Replacements in a minibinder against a YlbF family regulator

Target, a YlbF family regulator: MDLNTSIEELKLALQNSDAFCRYQKIREEVHHYPEKEHRLHEFRRKNYFLQNSKDQIDLFTEADRLEQEYADVYKDPLLGEYLTAEVAVCRIIQQINKELLGCLDFEAILYEE

Starting binder: NELMRYINGTVAHHDFYEAHRLLKAEGYDDAAELMREEYNDFFRYYAGKLDRIEEKAEELGDEAGGSLALQEAFTEMRETAERIISDILSAQ

Structure prediction before any mutation:
Amino acid sequence: MDLNTSIEELKLALQNSDAFCRYQKIREEVHHYPEKEHRLHEFRRKNYFLQNSKDQIDLFTEADRLEQEYADVYKDPLLGEYLTAEVAVCRIIQQINKELLGCLDFEAILYEE
Amino acid sequence: NELMRYINGTVAHHDFYEAHRLLKAEGYDDAAELMREEYNDFFRYYAGKLDRIEEKAEELGDEAGGSLALQEAFTEMRETAERIISDILSAQ
């Protein structure tokens, strides 16, 4: 089987998956509400920076504070659904990455602790 | 490799934070505390280890040396997956 053909089949499978289609539909709807979209992006950015912080802080406690500060995002049915759909797509991407890394047999690296 | 870090962090946050929330709501305080600990452990320890695994994968692809087809296949698959994923997430 040609590698390029297999890549195209993967792209089609991803694009046709329920998770991807749901995510794209919600993303397009959120795009029509710039204020909601901006608020959500701000929340995502702050979470990402907190998750990668090197400060000596309790990450869970600070993450919980961010969740409370952005409770309006979770209570908005559209934005809440968007976050859920994003997680579903992220899980698919994790599976694809795991399969790609599995081709190189990196299990030994995981056990070097 | 910021994209995969974002992806792994998003899933881990959802899984451990939601587990904590649900367990706390049901009164399982000890189990909820475990999820809080797992949350902190992931972002302090495992996220960094996942980065090293990806770095090692790149090194091993290069060290395959005489297997140019394998190196090219690995590189093409990763670049294609990252393009697809980036397109999906670009509206973020």

All structures and binding outcomes here were computed, and nothing was measured.

1. R5Y+V11W+H13K made the binder far inferior to the starting design in predicted binding. Binder Arg5 and His13 had hydrogen-bonded to target Asn52 and Glu67, respectively, while Val11 lay against target Cys90, Arg91 and Gln94. The variant could not be placed reliably, so crowding by tryptophan remained conjecture.

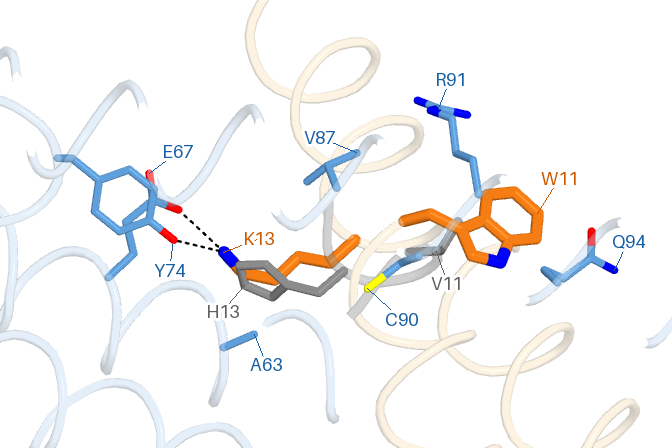
V11W and H13K near target Glu67, Cys90 and Arg91, with old side chains gray, new ones orange and target residues blue. Throughout, dashed lines are the polar contacts of just the one model drawn; the text follows the consensus of the predictions, so the two can differ.

2. Y6L+E76M+I85W was predicted to be detrimental to binding. In binder helix 1, Leu6 still touched target Tyr48 but lost tyrosine's packing and hydrogen bond with target Glu86, a plausible cost. In helix 3, Met76 reached target Lys11, Trp85 lost target Ile93, and the binder shifted.

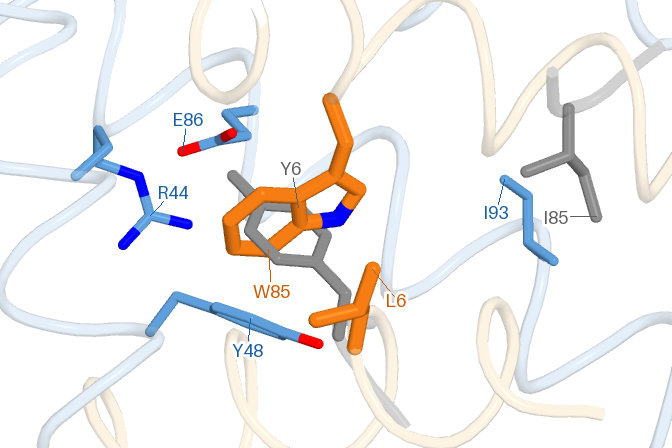
Y6L and I85W with target Tyr48, Glu86 and Ile93.

3. Predicted binding by the L68I+R78Q+A81R variant far surpassed that of the starting design, and it became the current lead. The binder repositioned, and two previously unengaged helix 3 positions joined the interface: Ile68 against target Phe106, and Gln78 against target Gln94. These gains may have outweighed placing binder Arg81 near the similarly charged target Arg91, though no replacement was tested alone.

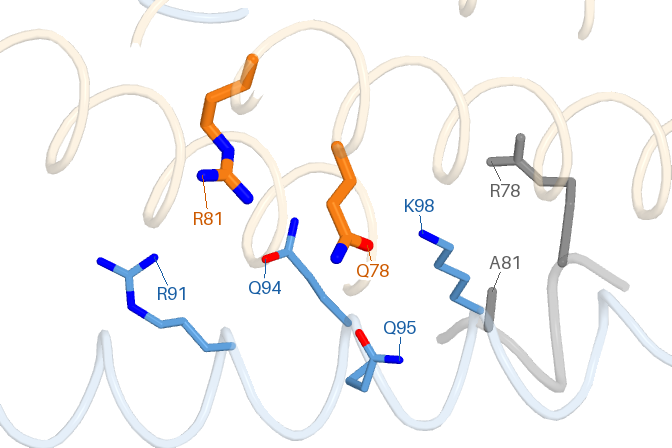
A81R and R78Q near target Arg91 and Gln94, with the old binder superimposed on the new pose.

4. Y17R+I53L+G65Y was inconsequential for modelled binding and was not kept. Binder Arg17 retained tyrosine's contact with target Phe60 and formed salt bridges with target Asp64 and Glu67. Binder Tyr65 reached target Leu110, but Leu53 lost target Tyr111. Gains and losses may have cancelled.

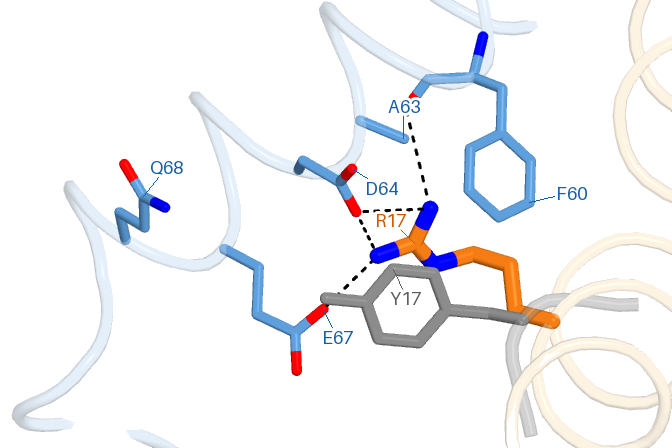
Y17R with target Phe60, Asp64 and Glu67.

5. The binder carrying V11L+D51L+E55A underperformed the current lead in predicted binding. Binder Leu11 added target Val87 to valine's contacts, but its neighbours Asn8 and Thr10 lost packing. In helix 2, Leu51 still touched target Lys54 without aspartate's salt bridge, and Ala55 replaced a marginal contact with none. The lost charge pair or the bulk at position 11 may have been responsible.

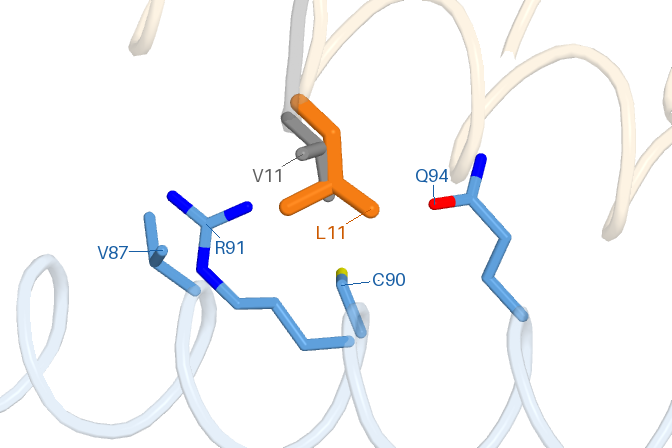
V11L with target Val87, Cys90, Arg91 and Gln94.

6. R5W+N40L+E79Y made the binder much inferior to the current lead in computed binding. Binder Asn40 had hydrogen-bonded to target Asp58 and the backbone of Leu59 and Phe60, which a leucine side chain cannot do. Binder Tyr79 reduced a salt bridge with target Lys98 to a hydrogen bond, and Trp5 bonded to the target Gln51 backbone instead of Asn52. Packing apparently substituted poorly for the polar pairings.

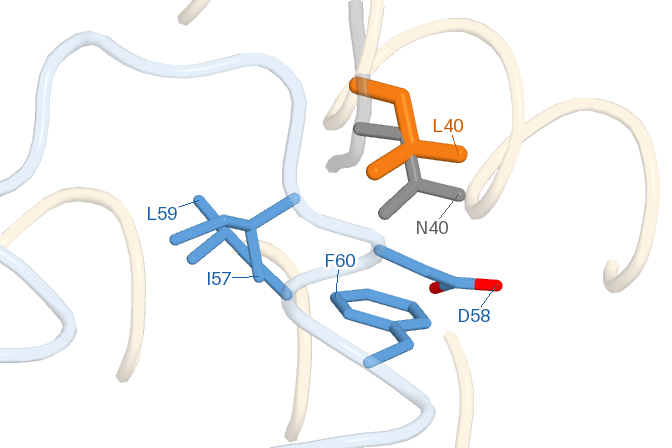
N40L with target Asp58, Leu59 and Phe60.

7. M4A+F43E+K56Q was strongly detrimental to predicted binding. Binder Ala4 no longer reached target Asn97, and Glu43 traded an aromatic contact with target Gln51 for one with Leu59, possibly a poor setting for a charge. Binder Gln56 kept target Tyr111 and bonded to the target Glu112 backbone, but binder Arg5 lost its contacts.

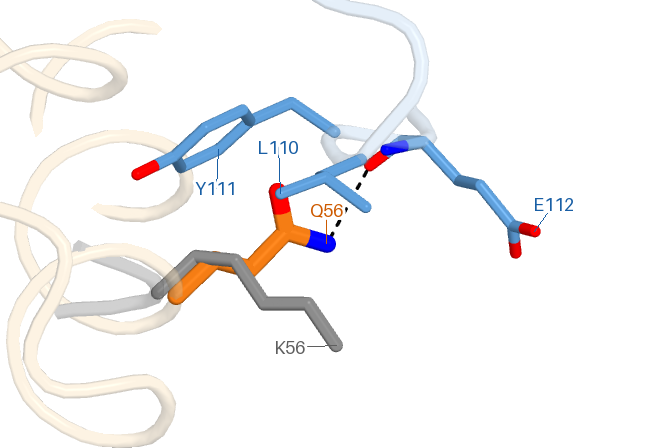
K56Q with target Leu110, Tyr111 and Glu112.

8. Modelled binding by the E55F+Q71R+E79L variant trailed far behind that of the current lead. Binder Gln71 had hydrogen-bonded to target Asn97 and rested on target Leu101, while Glu79 had paired with target Lys98. The binder moved, and none of the new side chains held a stable contact, suggesting that these polar residues had helped position helix 3.

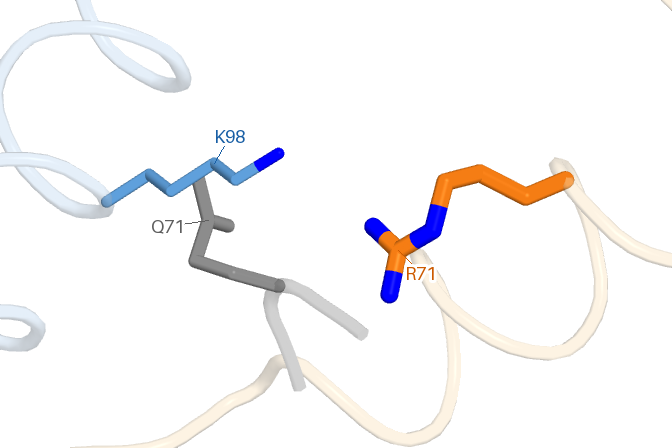
Q71R and target Lys98, with the old binder superimposed on the new pose.

9. A57L+G66S+E79R was very harmful to predicted binding. Binder Ala57 had packed against target Tyr111, to which the binder's Gly66 backbone was hydrogen-bonded. These contacts vanished as the pose changed, along with the salt bridge to target Lys98. Larger residues may have crowded Tyr111, and the charge reversal may have repelled Lys98.

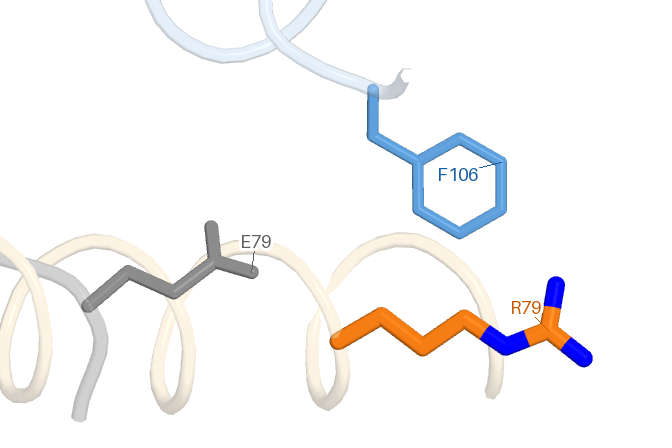
E79R and target Phe106, with the old binder superimposed on the new pose.

10. The binder carrying H13Q+Y17F+Q78R was predicted to bind far less well than the current lead. Binder Gln13 added hydrogen bonds to target Asn47 and Gln51, and Phe17 kept tyrosine's packing without its bond to target Asp64. Restoring binder Arg78 lost the contact with target Gln94, and the pose shifted. Arginine may have been ill suited to a target helix bearing Arg91 and Lys98.

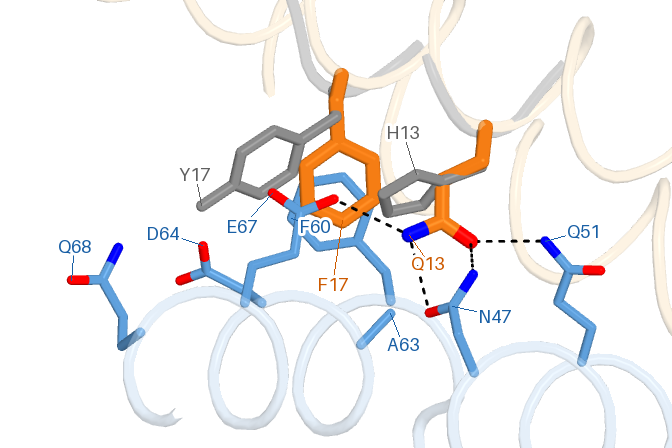
Y17F and H13Q with target Asn47, Gln51, Phe60 and Glu67.

11. I7E+K56M+Q78F left the binder far inferior to the current lead in expected binding. Binder Glu7 stayed against target Cys90 and Ile93, probably at the cost of burying a charge on a nonpolar patch. In the altered pose, binder Met56 lost target Tyr111 and Phe78 lost target Gln94.

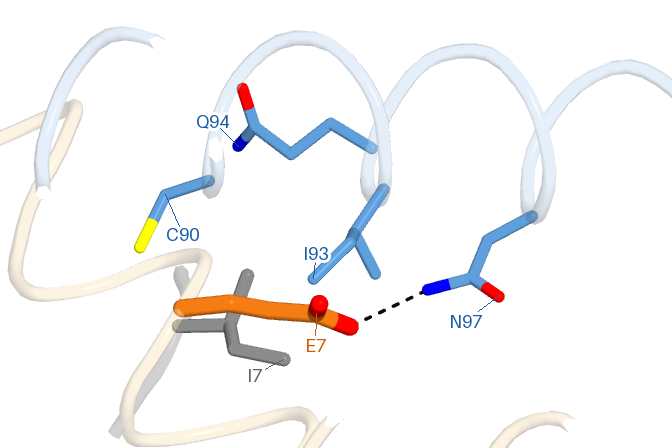
I7E with target Cys90 and Ile93.

12. Y17A+F43P+G65Q was severely detrimental to computed binding, and no dependable pose emerged. Binder Ala17 removed the ring that had covered target Phe60, Asp64 and Glu67. Pro43 may have distorted binder helix 2 where it had met target Gln51, while binder Gly65 had only grazed the target.

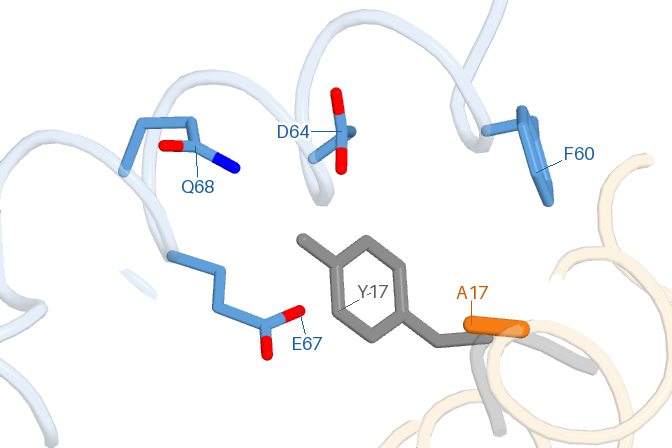
Y17A with target Phe60, Asp64 and Glu67.

13. Predicted binding by the E2K+Y6Q+K56G variant fell far below that of the current lead. Binder Gln6 kept target Tyr48 but lacked tyrosine's hydrogen bonds to target Arg44 and Glu86, perhaps for want of reach. Binder Gly56 lost target Tyr111 and may have loosened helix 2. The binder shifted, its Lys2 making no lasting contact.

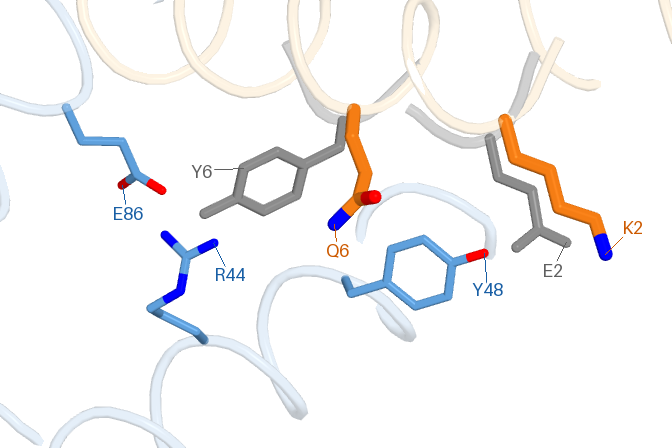
Y6Q and E2K with target Arg44, Tyr48 and Glu86.

14. H14Y+Y17N+R36W was very harmful to modelled binding. Binder Arg36 had formed a salt bridge with target Asp58 and a hydrogen bond with target Thr61, and His14 had touched target Val87. Losing that charge and the ring at binder position 17 could have mattered, but the variant's placement was too uncertain to tell.

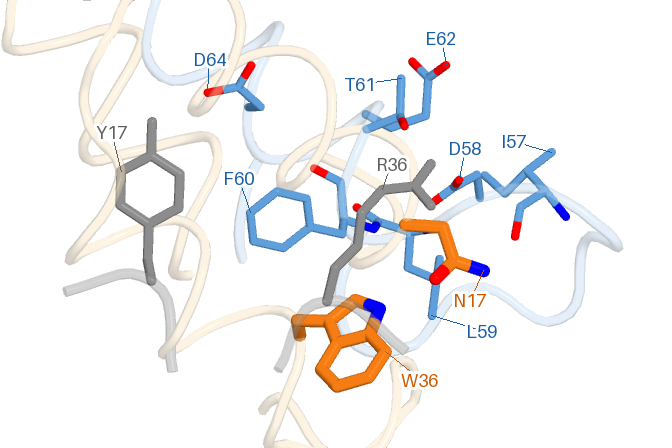
R36W and Y17N near target Asp58, Phe60 and Asp64, with the variant superimposed on the earlier design's pose.

15. The binder carrying Y39R+F43Y+Q78F greatly underperformed the current lead in predicted binding. Binder Tyr39 had covered target Leu59, Phe60 and Ala63, whereas Arg39 only brushed Ala63, and binder Tyr17 also left Phe60. Uncovering this nonpolar patch probably outweighed the new contacts of binder Tyr43 with target Leu59 and Phe78 with target Lys98.

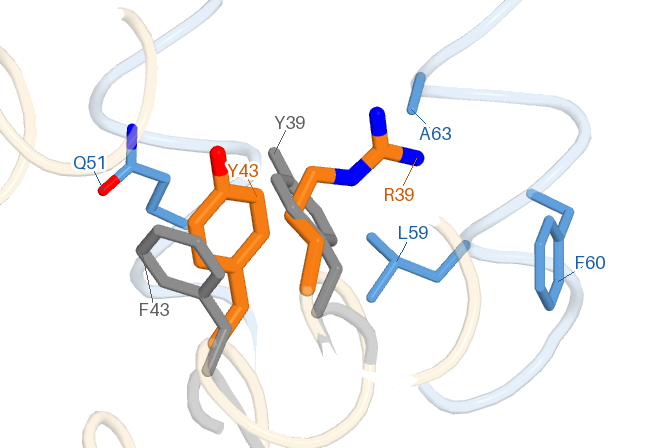
Y39R and F43Y with target Gln51, Leu59, Phe60 and Ala63.

16. T10S+R36K+Q78I left predicted binding on par with the current lead and was not kept. Binder Lys36 reproduced arginine's interactions with target Asp58, Phe60 and Thr61, and Ile78 rested on target Gln94 as glutamine had. Binder Ser10 gave up target Cys90 without evident net cost.

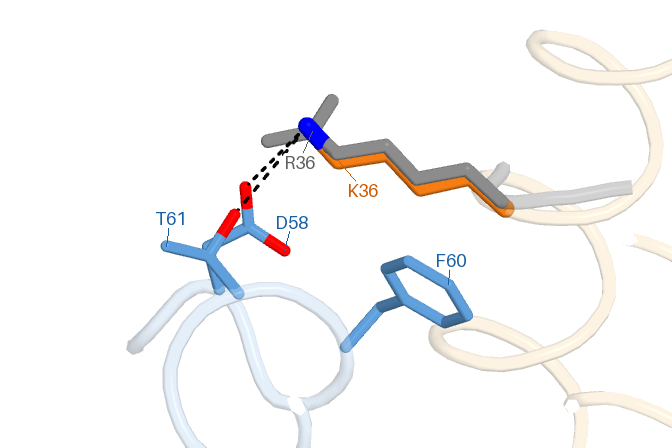
R36K with target Asp58, Phe60 and Thr61.

17. L3Q+Y17F+T75V was predicted to benefit binding, and the variant became the current lead. Binder Phe17 lost the hydrogen bond to target Asp64 but added packing on target Ala63. In helix 3, Val75 kept target Lys98 and reached target Leu101, while binder Gln3 stayed outside the interface. Better nonpolar contact was a plausible cause, but Y17F had also appeared in variant 10 and could not be credited alone.

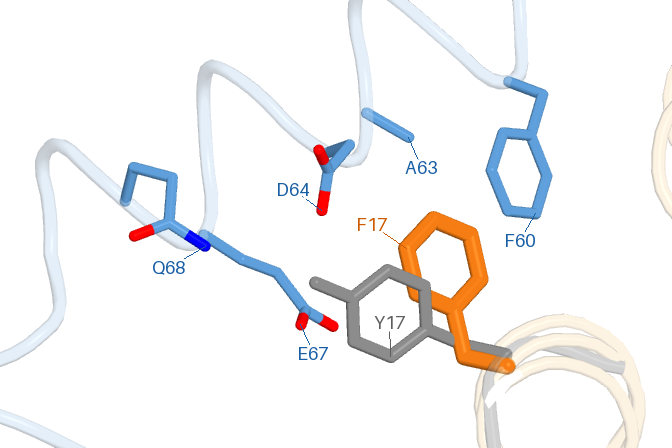
Y17F with target Phe60, Ala63, Asp64 and Glu67.

18. Computed binding by the R5N+H13Y+D62Y variant trailed that of the current lead by a wide margin. Binder Asn5 hydrogen-bonded to target Tyr48 and Asn52, and Tyr13 to target Glu67 and Tyr74. However, Tyr62 in the binder's loop lost aspartate's hydrogen bonds to target Tyr111, and binder Phe17 left target Glu67. Those losses may have dominated.

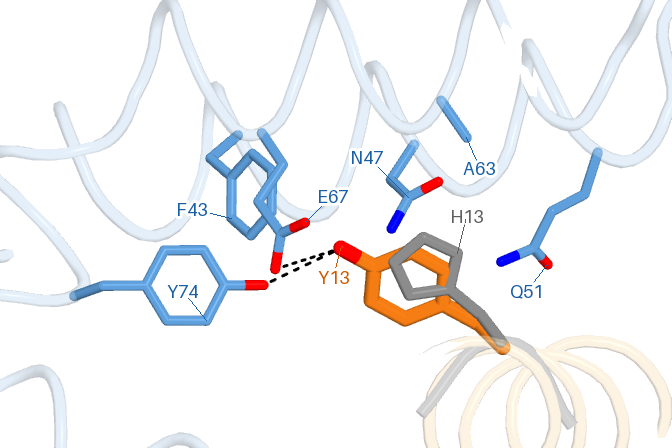
H13Y with target Asn47, Glu67 and Tyr74.

19. V11Y+H14D+L60M was very harmful to predicted binding. Binder Asp14 gained a salt bridge with target Arg91, but Tyr11 lost target Cys90 and Met60 scarcely reached target Leu110, where leucine had packed. As in variant 5, a larger residue at binder position 11 coincided with Asn8 losing its packing on target Gln94, suggesting limited room.

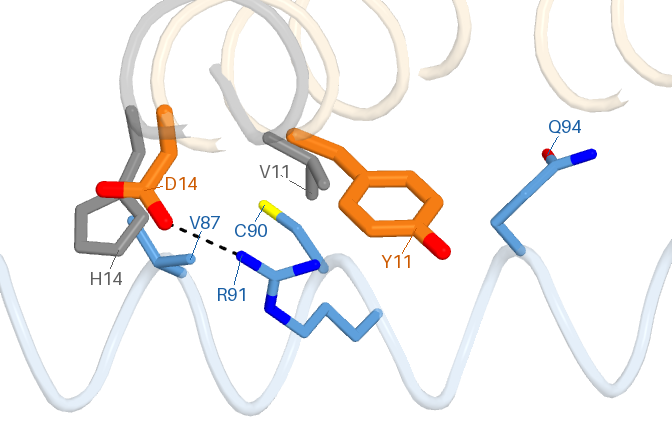
V11Y and H14D with target Val87, Cys90, Arg91 and Gln94.

The best design was variant 17, which carried L68I+R78Q+A81R and L3Q+Y17F+T75V. It was predicted to bind far better than the starting design, with a confidently modelled interface.

Final binder: NEQMRYINGTVAHHDFFEAHRLLKAEGYDDAAELMREEYNDFFRYYAGKLDRIEEKAEELGDEAGGSIALQEAFVEMQETRERIISDILSAQ

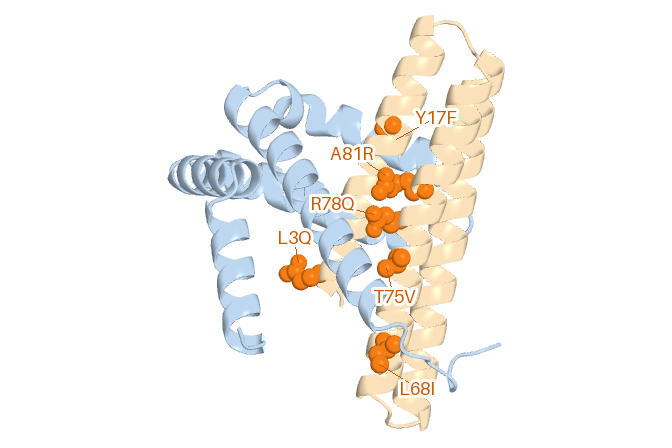
The final complex, with the target pale blue, the binder pale orange and side chains that differ from the start as orange spheres.

Since replacements always came in groups, the preferences at single positions were inferences. On binder helix 1, the predictions favored Tyr6 for bonding to target Arg44 and Glu86, nonpolar Ile7 and compact Val11 around target Cys90, and a side chain at position 17 large enough to cover target Phe60. On helix 2, they favored arginine or lysine at position 36 facing target Asp58, Asn40 for bonding to the adjacent target backbone, aromatic Tyr39 over target Leu59 and Phe60, and acidic Asp51 beside target Lys54.

Further along the binder, they favored small Ala57 and Gly66, long Lys56 and hydrogen-bonding Asp62 around target Tyr111. Helix 3 did best with nonpolar Ile68 on target Phe106, Gln71 bonded to target Asn97, Val75 on target Leu101, glutamine or isoleucine at position 78 against target Gln94, and acidic Glu79 opposite target Lys98. The predictions disfavored placing charges on nonpolar patches, enlarging binder position 11, putting proline or glycine in helix 2, and exchanging polar pairings for hydrophobic bulk. Every variant that replaced binder Arg5, His13 or Phe43 was also predicted to bind far worse, even when it made new contacts.